# Substitutions in a nanobody against a MarR family regulator

The target is a MarR family winged helix-turn-helix transcriptional regulator from Pseudomonadota, possibly one domain of the full protein. The binder is a 122-residue nanobody. All structures here are computed, and every change in binding is a prediction, with no measurement behind it.

Target sequence: MASRKLSAIYDAALAPAGLTLAQYALMRAVKSNQPVSLTDLGRELELERSTVGRNVKVLERLGALALTRGSEDQREAVVMLTESGTTMLEAALPLWQGCQATIRNQLGTGLDETIQALMNVV

Starting nanobody: QVQLVESGGGLVQAGGSLRLSCAASGLTFSRSNLGWFRQAPGKEREFVAAILVIGTAIYADSVKGRFTISRDNSKNTQYLQMNSLKPEDTAVYYCAARDLAYDLGLGEYHYWGQGTQVTVSS

This is the structural model for those sequences.
């Protein structure tokens, strides 16, 4: 319940940059680890490989990510940010930071540890 | 109720220029992420360009430096200036919009025009 409300708040804050929180988190993981396999992204994000695959495909269609190699079938594709994806991610960072600051102000009184724990789950 | 109408397509010689326009009704472009996509026969629809609510413009690598996306919020219209056109730019071009007031966090464009044909002859 609380994590869904936090996700919705971040989604609203990030939407002007064309990203959901999940997409932002995925692209940050790609930036940090690229070139990176879908399996390793799933491990990093604690997501099923199939979920990561679908999310990566959406971002590829939006021009934010590229899959390279992984010849046919069972071989792993690796994921990198495109130039456009890097630009989107850079534009999103201040929106994410502003959202973080707003949430901290609204919680106010020593609940920072709770909010940090929820953020680490994402 | 939402309508996106493209114009400006047509036949042009390689090396030429075209300017596509997309006007909207039932949707406010100033709070929307806007995009252009294209689809050549037998191919999947591909990303061309986007302009985000925050003003950032994003381009596919294949068109970067040749195409320029812009918008005029006072006319509720977006534009795609296409210079140095090549035969491989031949496609149906679609105007797309994601209205942030209606749909948060989906990551895909919700509204699409009918498409306008661009044909670049050699």
């Amino acid at each position: 319940m609380a994590s869904r409300k936090l996700s919705a708040i971040y989604d609203a804050a990030l939407a002007p940059a064309g990203l959901t929180l999940a997409q932002y988190a995925l692209m940050r993981a790609v930036k940090s680890n690229q070139p990176v396999s879908l399996t390793d992204l799933g491990r990093e994000l604690e997501l099923e490989r199939s979920t990561v695959g679908r999310n990566v495909k959406v971002l590829e269609r939006l021009g934010a990510l590229a899959l390279t190699r992984g010849s046919e079938d069972q071989r792993e594709a690796v994921v990198m940010l495109t130039e456009s994806g890097t630009t989107m991610l850079e534009a999103a960072l201040p929106l994410w930071q502003g959202c973080q600051a707003t949430i901290r102000n609204q919680l106010g009184t020593g609940l920072d540890e709770t909010i940090q724990a929820l953020m680490n789950v994402v | 109720q939402v309508q996106l109408v493209e114009s400006g397509g047509g036949l042009v010689q390689a090396g030429g220029s075209l300017r596509l326009s997309c006007a909207a009704s039932g949707l406010t472009f100033s709070r929307s992420n806007l995009g252009w996509f294209r689809q050549a026969p037998g191919k999947e629809r591909e990303f061309v360009a986007a302009i985000l609510v925050i003003g950032t413009a994003i381009y596919a690598d294949s068109v970067k430096g040749r195409f320029t996306i812009s918008r005029d919020n006072s006319k509720n219209t977006q534009y795609l200036q296409m210079n140095s056109l090549k035969p491989e730019d031949t496609a149906v071009y679609y105007c797309a919009a994601r209205d942030l007031a209606y749909d948060l966090g989906l990551g895909e464009y919700h509204y699409w025009g009918q498409g306008t044909q661009v044909t670049v002859s050699s």

The site is mostly helical. It takes in the target's Ala15, Pro16 and Ala17 and the loop after them, a stretch around Arg61 and Leu62, and a helix running from Glu83 past Ala91. The nanobody meets it with all three complementarity-determining regions (CDRs) and part of its framework. Numbering is sequential along each chain and follows no antibody scheme.

Each trial alters the working design, the best one so far, and is compared with it. Substitutions are always in the nanobody.

## Trial 1

Threonine 56 in CDR2 changes to isoleucine. There is reason to expect that this makes binding stronger. Thr56 only grazes the target's Thr87 and Ala91, whereas Ile56 packs against both. Isoleucine keeps threonine's branch at the beta carbon, next to the backbone, but is longer and entirely nonpolar, which probably suits the methyl groups on this helix face. Ile56 enters the working design.

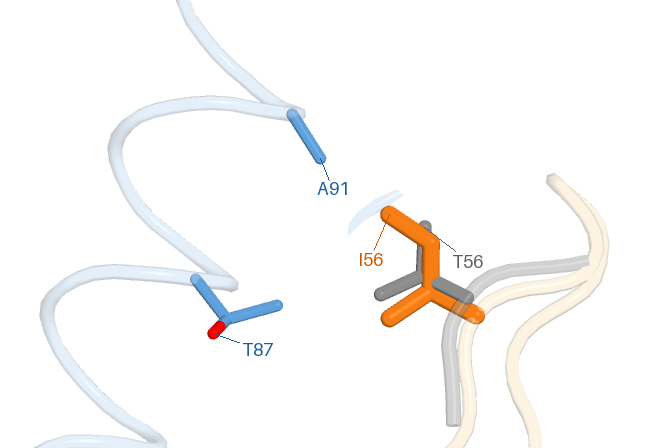
Threonine 56 to isoleucine beside the target's Thr87 and Ala91, with the old side chain gray, the new one orange and target residues blue. Here and below, any dashes link polar atoms that lie close in one sampled model; the text follows the consensus of the predictions, so the two can differ.

## Trial 2

Isoleucine 56 changes to methionine. For this variant, predicted affinity falls far below that of the working design. Ile56 rests on the target's Thr87 and Ala91, but with Met56 the complex has no reliable model, so its contacts cannot be read. A long, flexible, unbranched chain may be a poor replacement for a compact one, even though both are hydrophobic. Ile56 stays.

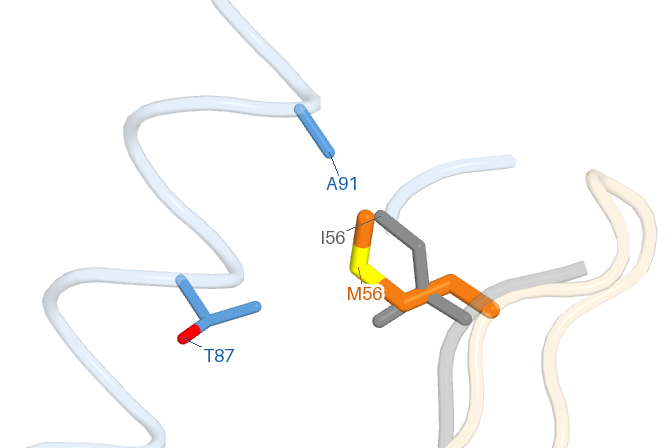
Isoleucine 56 to methionine, with the target's Thr87 and Ala91.

## Trial 3

Isoleucine 54 changes to asparagine and tyrosine 59 to serine, both in CDR2. With this pair included, the binder is predicted to underperform the working design by a wide margin. Ile54 lies against the target's Pro16, Ala17 and Ala91, and the backbone of Tyr59 hydrogen-bonds to the target's Ser84. The variant has no dependable placement. A polar amide could be unwelcome on that nonpolar patch, and losing the tyrosine ring could unsettle the nanobody, but the two effects cannot be separated. Neither substitution is kept.

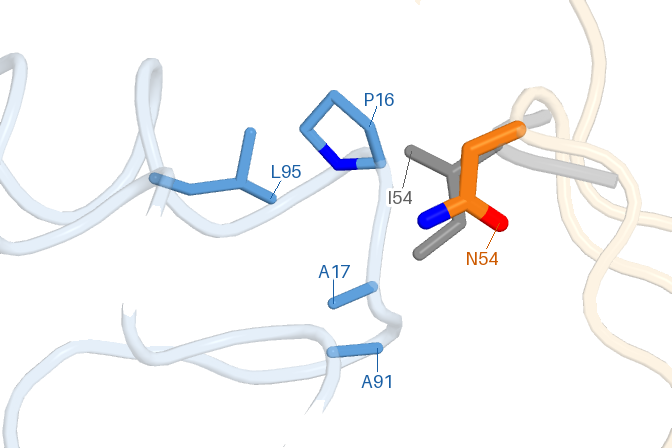
Isoleucine 54 to asparagine, overlaid on the earlier design's pose, with the target's Pro16, Ala17, Ala91 and Leu95.

## Trial 4

Leucine 52 in CDR2 changes to proline. Binding is expected to become much weaker. Leu52 packs against the target's Ala17, while the proline variant settles into no clear binding mode. Proline has less reach, lacks a backbone NH and restricts the chain's angles, so it may both remove the contact and distort the segment carrying Val53 and Ile54. Leu52 stays.

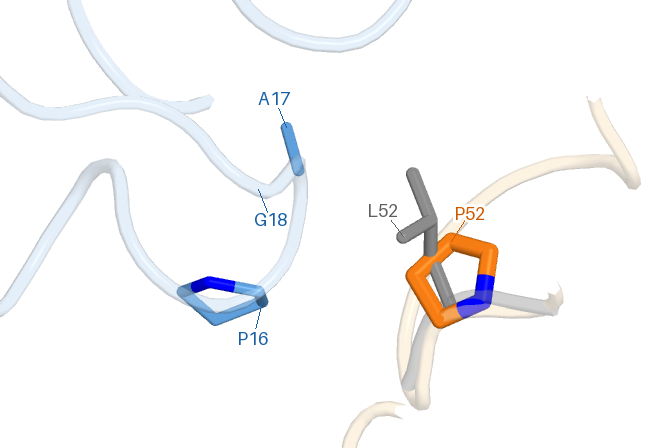
Leucine 52 to proline, overlaid on the earlier design's pose, with the target's Pro16, Ala17 and Gly18.

## Trial 5

Leucine 52 again changes to proline, now with glycine 107 to glutamate in CDR3. Predicted affinity falls steeply relative to the working design. Besides the Leu52 contact with the target's Ala17, this pair disturbs a glycine that brushes the target's Gln23 and Leu62. No trustworthy complex emerges. Since proline alone already produces such a result, the trial shows only that Glu107 does not rescue it. Both substitutions are dropped.

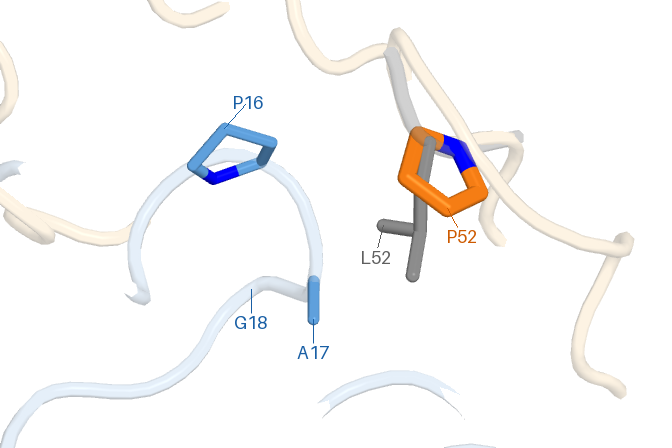
Leucine 52 to proline in the double variant, overlaid on the earlier design's pose, with the target's Pro16, Ala17 and Gly18.

## Trial 6

Arginine 98 in CDR3 changes to tryptophan. As long as Trp98 is present, the binder is expected to trail the working design badly. Arg98 makes only glancing contact with the target's Gly18, yet the variant cannot be placed with confidence. That light contact does not explain so large a loss. The rigid indole may not fit where a flexible arginine does, or arginine may help shape CDR3. Arg98 stays.

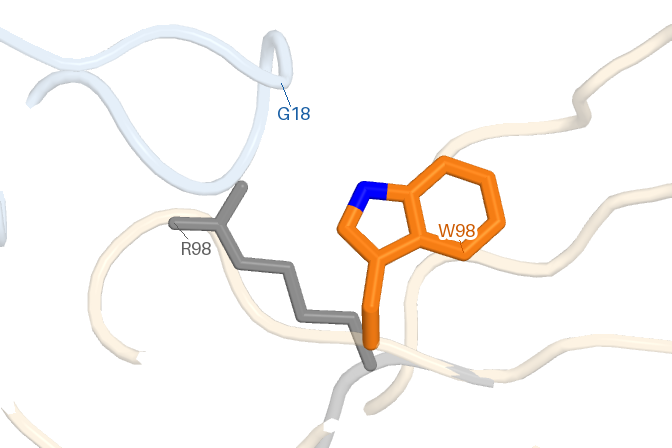
Arginine 98 to tryptophan, overlaid on the earlier design's pose, with the target's Gly18.

## Trial 7

Isoleucine 58 in CDR2 changes to threonine, and leucine 104 in CDR3 to arginine. There is reason to expect that the pair makes binding much stronger.

Ile58 packs against the target's Ser84 and Met88. Thr58 packs against Ser84 and Thr87 and adds a hydrogen bond to Ser84, a natural match for a small side chain with a hydroxyl. Leu104 lies on the target's Ala12, whereas Arg104 has no lasting target contact. Elsewhere, the backbone of the nanobody's Gly107 gains a hydrogen bond to the target's Gln23, and Tyr59 loses its backbone bond to Ser84.

The new polar contacts may contribute, but neither substitution can claim the gain alone. Both enter the working design.

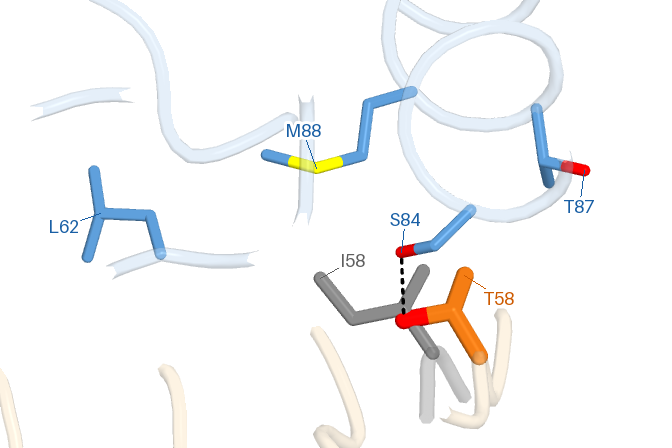
Isoleucine 58 to threonine, with the target's Leu62, Ser84, Thr87 and Met88.

## Trial 8

Isoleucine 56 changes to leucine and tyrosine 59 to phenylalanine. For this variant, computed affinity drops sharply. In the current working design Ile56 only skims the target's Thr87 and Ala91, and Leu56 actually packs against Thr87. Phe59, like Tyr59, hardly reaches the target's Ser84. These contacts do not account for the loss. The missing beta branch at 56 or the missing hydroxyl at 59 might matter to the nanobody's own shape. Neither substitution is kept.

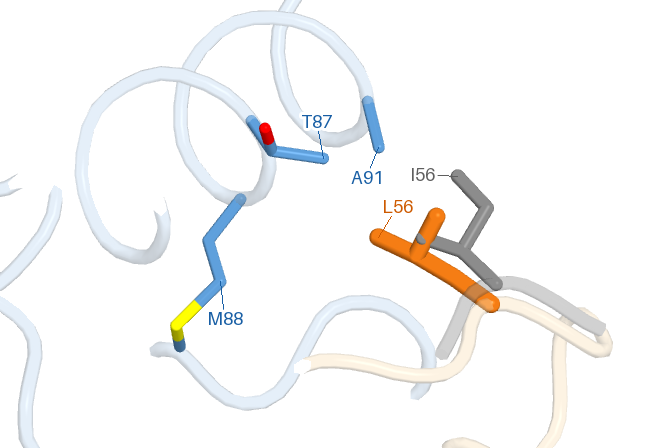
Isoleucine 56 to leucine, with the target's Thr87, Met88 and Ala91.

## Trial 9

Asparagine 33 in CDR1 changes to isoleucine, and threonine 58 to valine. With both included, the binder is predicted to fall far short of the working design. Asn33 hydrogen-bonds to the backbone of the target's Ala15, and Thr58 to the target's Ser84. Neither new side chain can form such a bond, and the variant has no convincing bound position. Losing two polar anchors is a plausible cause, though their shares are unknown. Asn33 and Thr58 stay.

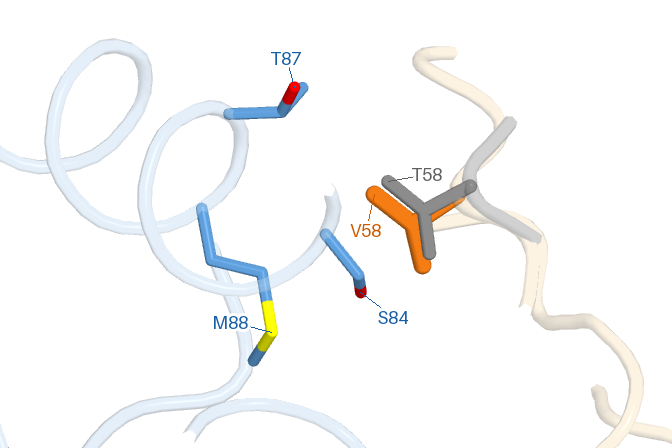
Threonine 58 to valine, with the target's Ser84, Thr87 and Met88.

## Trial 10

Arginine 104 changes to serine. This is expected to make binding weaker. Neither side chain keeps a steady contact with the target, and the only change noted elsewhere is that the nanobody's Lys64 now packs against the target's Glu83. Direct contacts therefore leave the decline unexplained. Arginine may act through longer-range electrostatics or the conformation of CDR3. Arg104 stays.

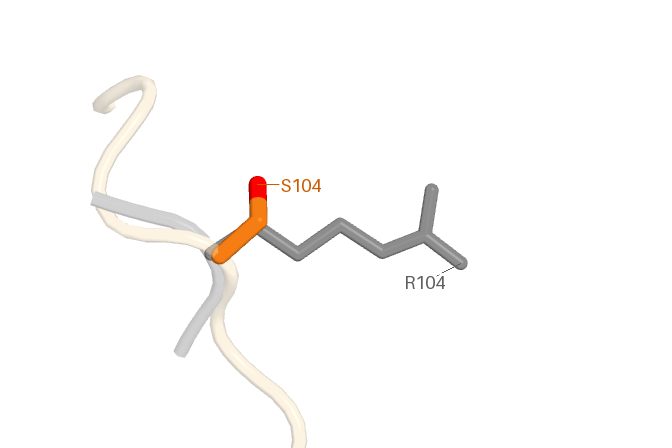
Arginine 104 to serine, with no target residue near enough to be drawn.

## Trial 11

Threonine 58 changes to glutamate. Predicted affinity for the target falls greatly. Thr58 fits against the target's Ser84 and Thr87 and hydrogen-bonds to the serine, while the glutamate variant yields no reliable complex. Glutamate is longer and costly to strip of water, and it would bring negative charge toward the target's Glu83. Thr58 stays.

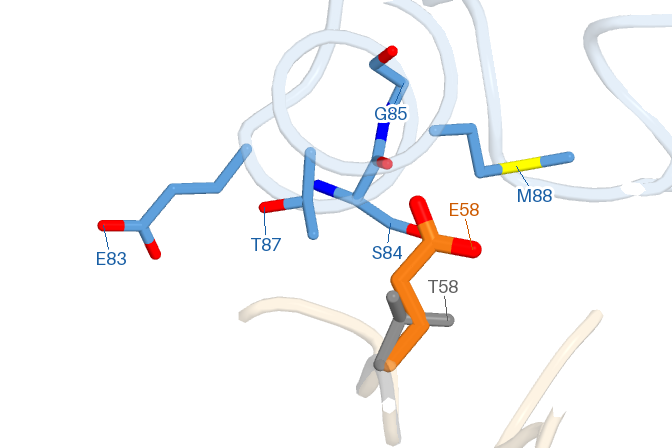
Threonine 58 to glutamate, overlaid on the earlier design's pose, with the target's Glu83, Ser84, Gly85, Thr87 and Met88.

## Trial 12

Asparagine 33 changes to arginine. As long as Arg33 is included, the binder is predicted to perform far worse than the working design. The hydrogen bond from Asn33 to the backbone of the target's Ala15 gives way to an uncertain placement of the whole nanobody. Arginine can also donate hydrogen bonds, but it is probably too long for a gap that a short, neutral amide spans. Asn33 stays.

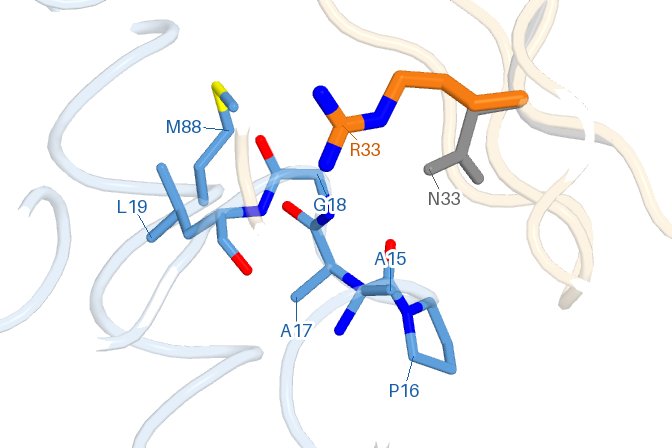
Asparagine 33 to arginine, overlaid on the earlier design's pose, with the target's Ala15 through Leu19 and Met88.

## Trial 13

Leucine 100 in CDR3 changes to isoleucine. There is reason to expect stronger binding. Both isomers pack against the target's Ala15 and Pro16, and the visible differences lie elsewhere. The nanobody's Ile54 gains a backbone-to-backbone hydrogen bond with Pro16 and now packs against the target's Ala91, while its Lys64 packs against the target's Glu83. Moving the branch nearer the backbone may let the nanobody seat more closely, improving contacts outside CDR3. Ile100 enters the working design.

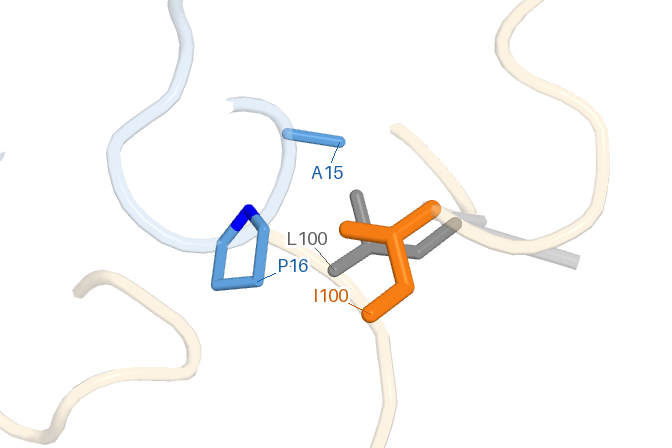
Leucine 100 to isoleucine, with the target's Ala15 and Pro16.

## Trial 14

Threonine 58 changes to lysine. For this variant, modelled affinity is far lower than for the working design. No well-defined complex replaces the one in which Thr58 contacts the target's Ser84 and Thr87. Since glutamate fares similarly, the sign of the charge is unlikely to be the main problem. This spot seems to prefer a compact, uncharged residue, as both the original isoleucine and threonine are. Thr58 stays.

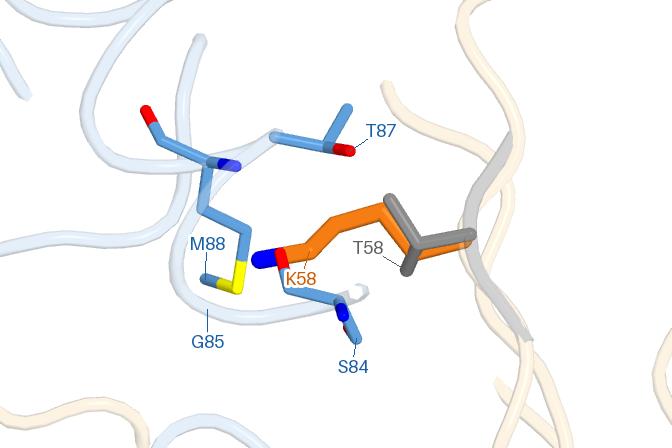
Threonine 58 to lysine, overlaid on the earlier design's pose, with the target's Ser84, Gly85, Thr87 and Met88.

## Trial 15

Valine 53 in CDR2 changes to threonine, and glycine 107 to isoleucine. With this pair, the binder is expected to lag far behind the working design.

Val53 packs against the target's Pro16, which the more polar Thr53 scarcely reaches. Ile107 leans on the target's Thr20, in place of the backbone hydrogen bond from Gly107 to the target's Gln23. The nanobody's Ile54 loses its backbone bond with Pro16. Its Arg98, which in the working design packs against the target's Gly18 and hydrogen-bonds to that backbone, loses both contacts.

One new packing contact apparently cannot offset these losses, which could stem from either substitution. Neither is kept.

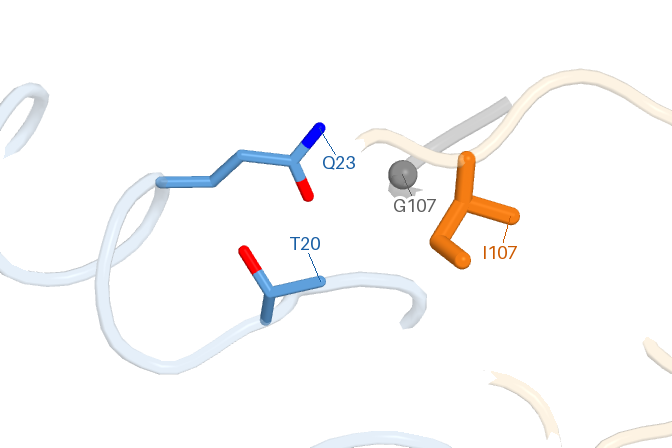
Glycine 107 to isoleucine, with the target's Thr20 and Gln23.

## Trial 16

Glutamate 108 in CDR3 changes to aspartate. This is expected to leave binding about the same. Glu108 forms a salt bridge with the target's Arg61 and packs against the target's Val58. The shorter Asp108 keeps the bridge but loses the packing, suggesting that charge matters more here than length. With no clear gain, Glu108 stays.

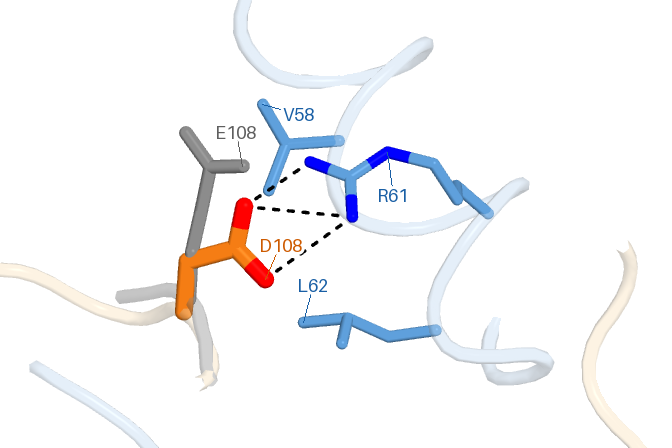
Glutamate 108 to aspartate, with the target's Val58, Arg61 and Leu62.

## Trial 17

Leucine 52 changes to tryptophan. Predicted affinity falls by a large margin. Leu52 packs against the target's Ala17, while Trp52 also reaches Gly18 and Met88. The nanobody's Tyr59 regains its backbone hydrogen bond to the target's Ser84, but Thr58 loses its own bond to that serine, and Arg98 loses its hydrogen bond and packing with Gly18. The large ring seems to gain surface by displacing its neighbors. Leu52 stays.

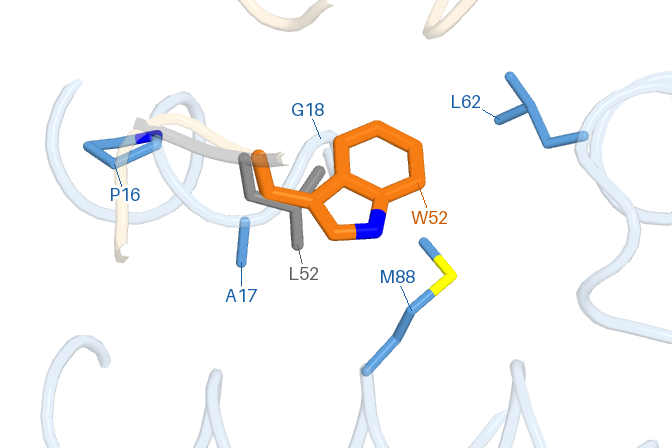
Leucine 52 to tryptophan, with the target's Pro16, Ala17, Gly18, Leu62 and Met88.

## The resulting design

The best design is the one from trial 13. It carries threonine 56 to isoleucine, isoleucine 58 to threonine, leucine 100 to isoleucine and leucine 104 to arginine. Its interface is modelled with confidence, and it is predicted to bind much more strongly than the starting nanobody.

Final nanobody: QVQLVESGGGLVQAGGSLRLSCAASGLTFSRSNLGWFRQAPGKEREFVAAILVIGIATYADSVKGRFTISRDNSKNTQYLQMNSLKPEDTAVYYCAARDIAYDRGLGEYHYWGQGTQVTVSS

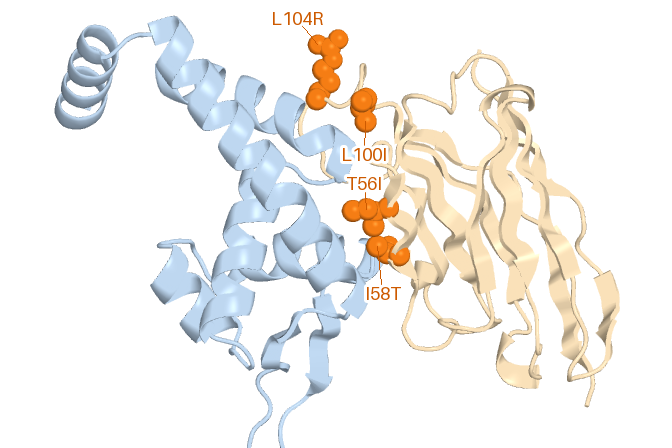
The whole final complex, with the target pale blue, the nanobody pale orange and the side chains that differ from the start as orange spheres.

## What this target wants from a binder

Around the target's Ala15, Pro16 and Ala17, the predictions favor medium-sized aliphatic side chains: the nanobody's Leu52, Val53, Ile54 and Ile100, with isoleucine preferred over leucine at 100. Hydrogen bonds to the target's backbone accompany this packing, from Asn33 to Ala15, Ile54 to Pro16 and Arg98 to Gly18.

Along the target's Ser84 to Ala91 helix, the predictions favor compact, beta-branched residues. Thr58 supplies a hydroxyl for Ser84, and isoleucine is the best residue tried at 56, although its contact ends up light. In CDR3, they favor an acid of either length at 108 for the target's Arg61, and arginine over serine at 104 for reasons the contacts do not reveal. The best design also keeps Gly107, whose backbone bonds to the target's Gln23.

Other contacts go untested. The nanobody's Phe47 and Tyr109 pack against the target's Leu62, and its Glu44 and Lys64 form salt bridges with the target's Lys57 and Glu83, respectively. The nanobody's Asp61 remains near the like-charged Glu83.

The predictions disfavor proline or tryptophan at 52, methionine at 56, long charged side chains at 58, arginine at 33 and tryptophan at 98. Substitutions at 53, 54, 59 and 107 appear only in unfavorable pairs, so their individual costs remain open. Overall, the models favor a close fit that preserves the hydrogen bonds over added bulk.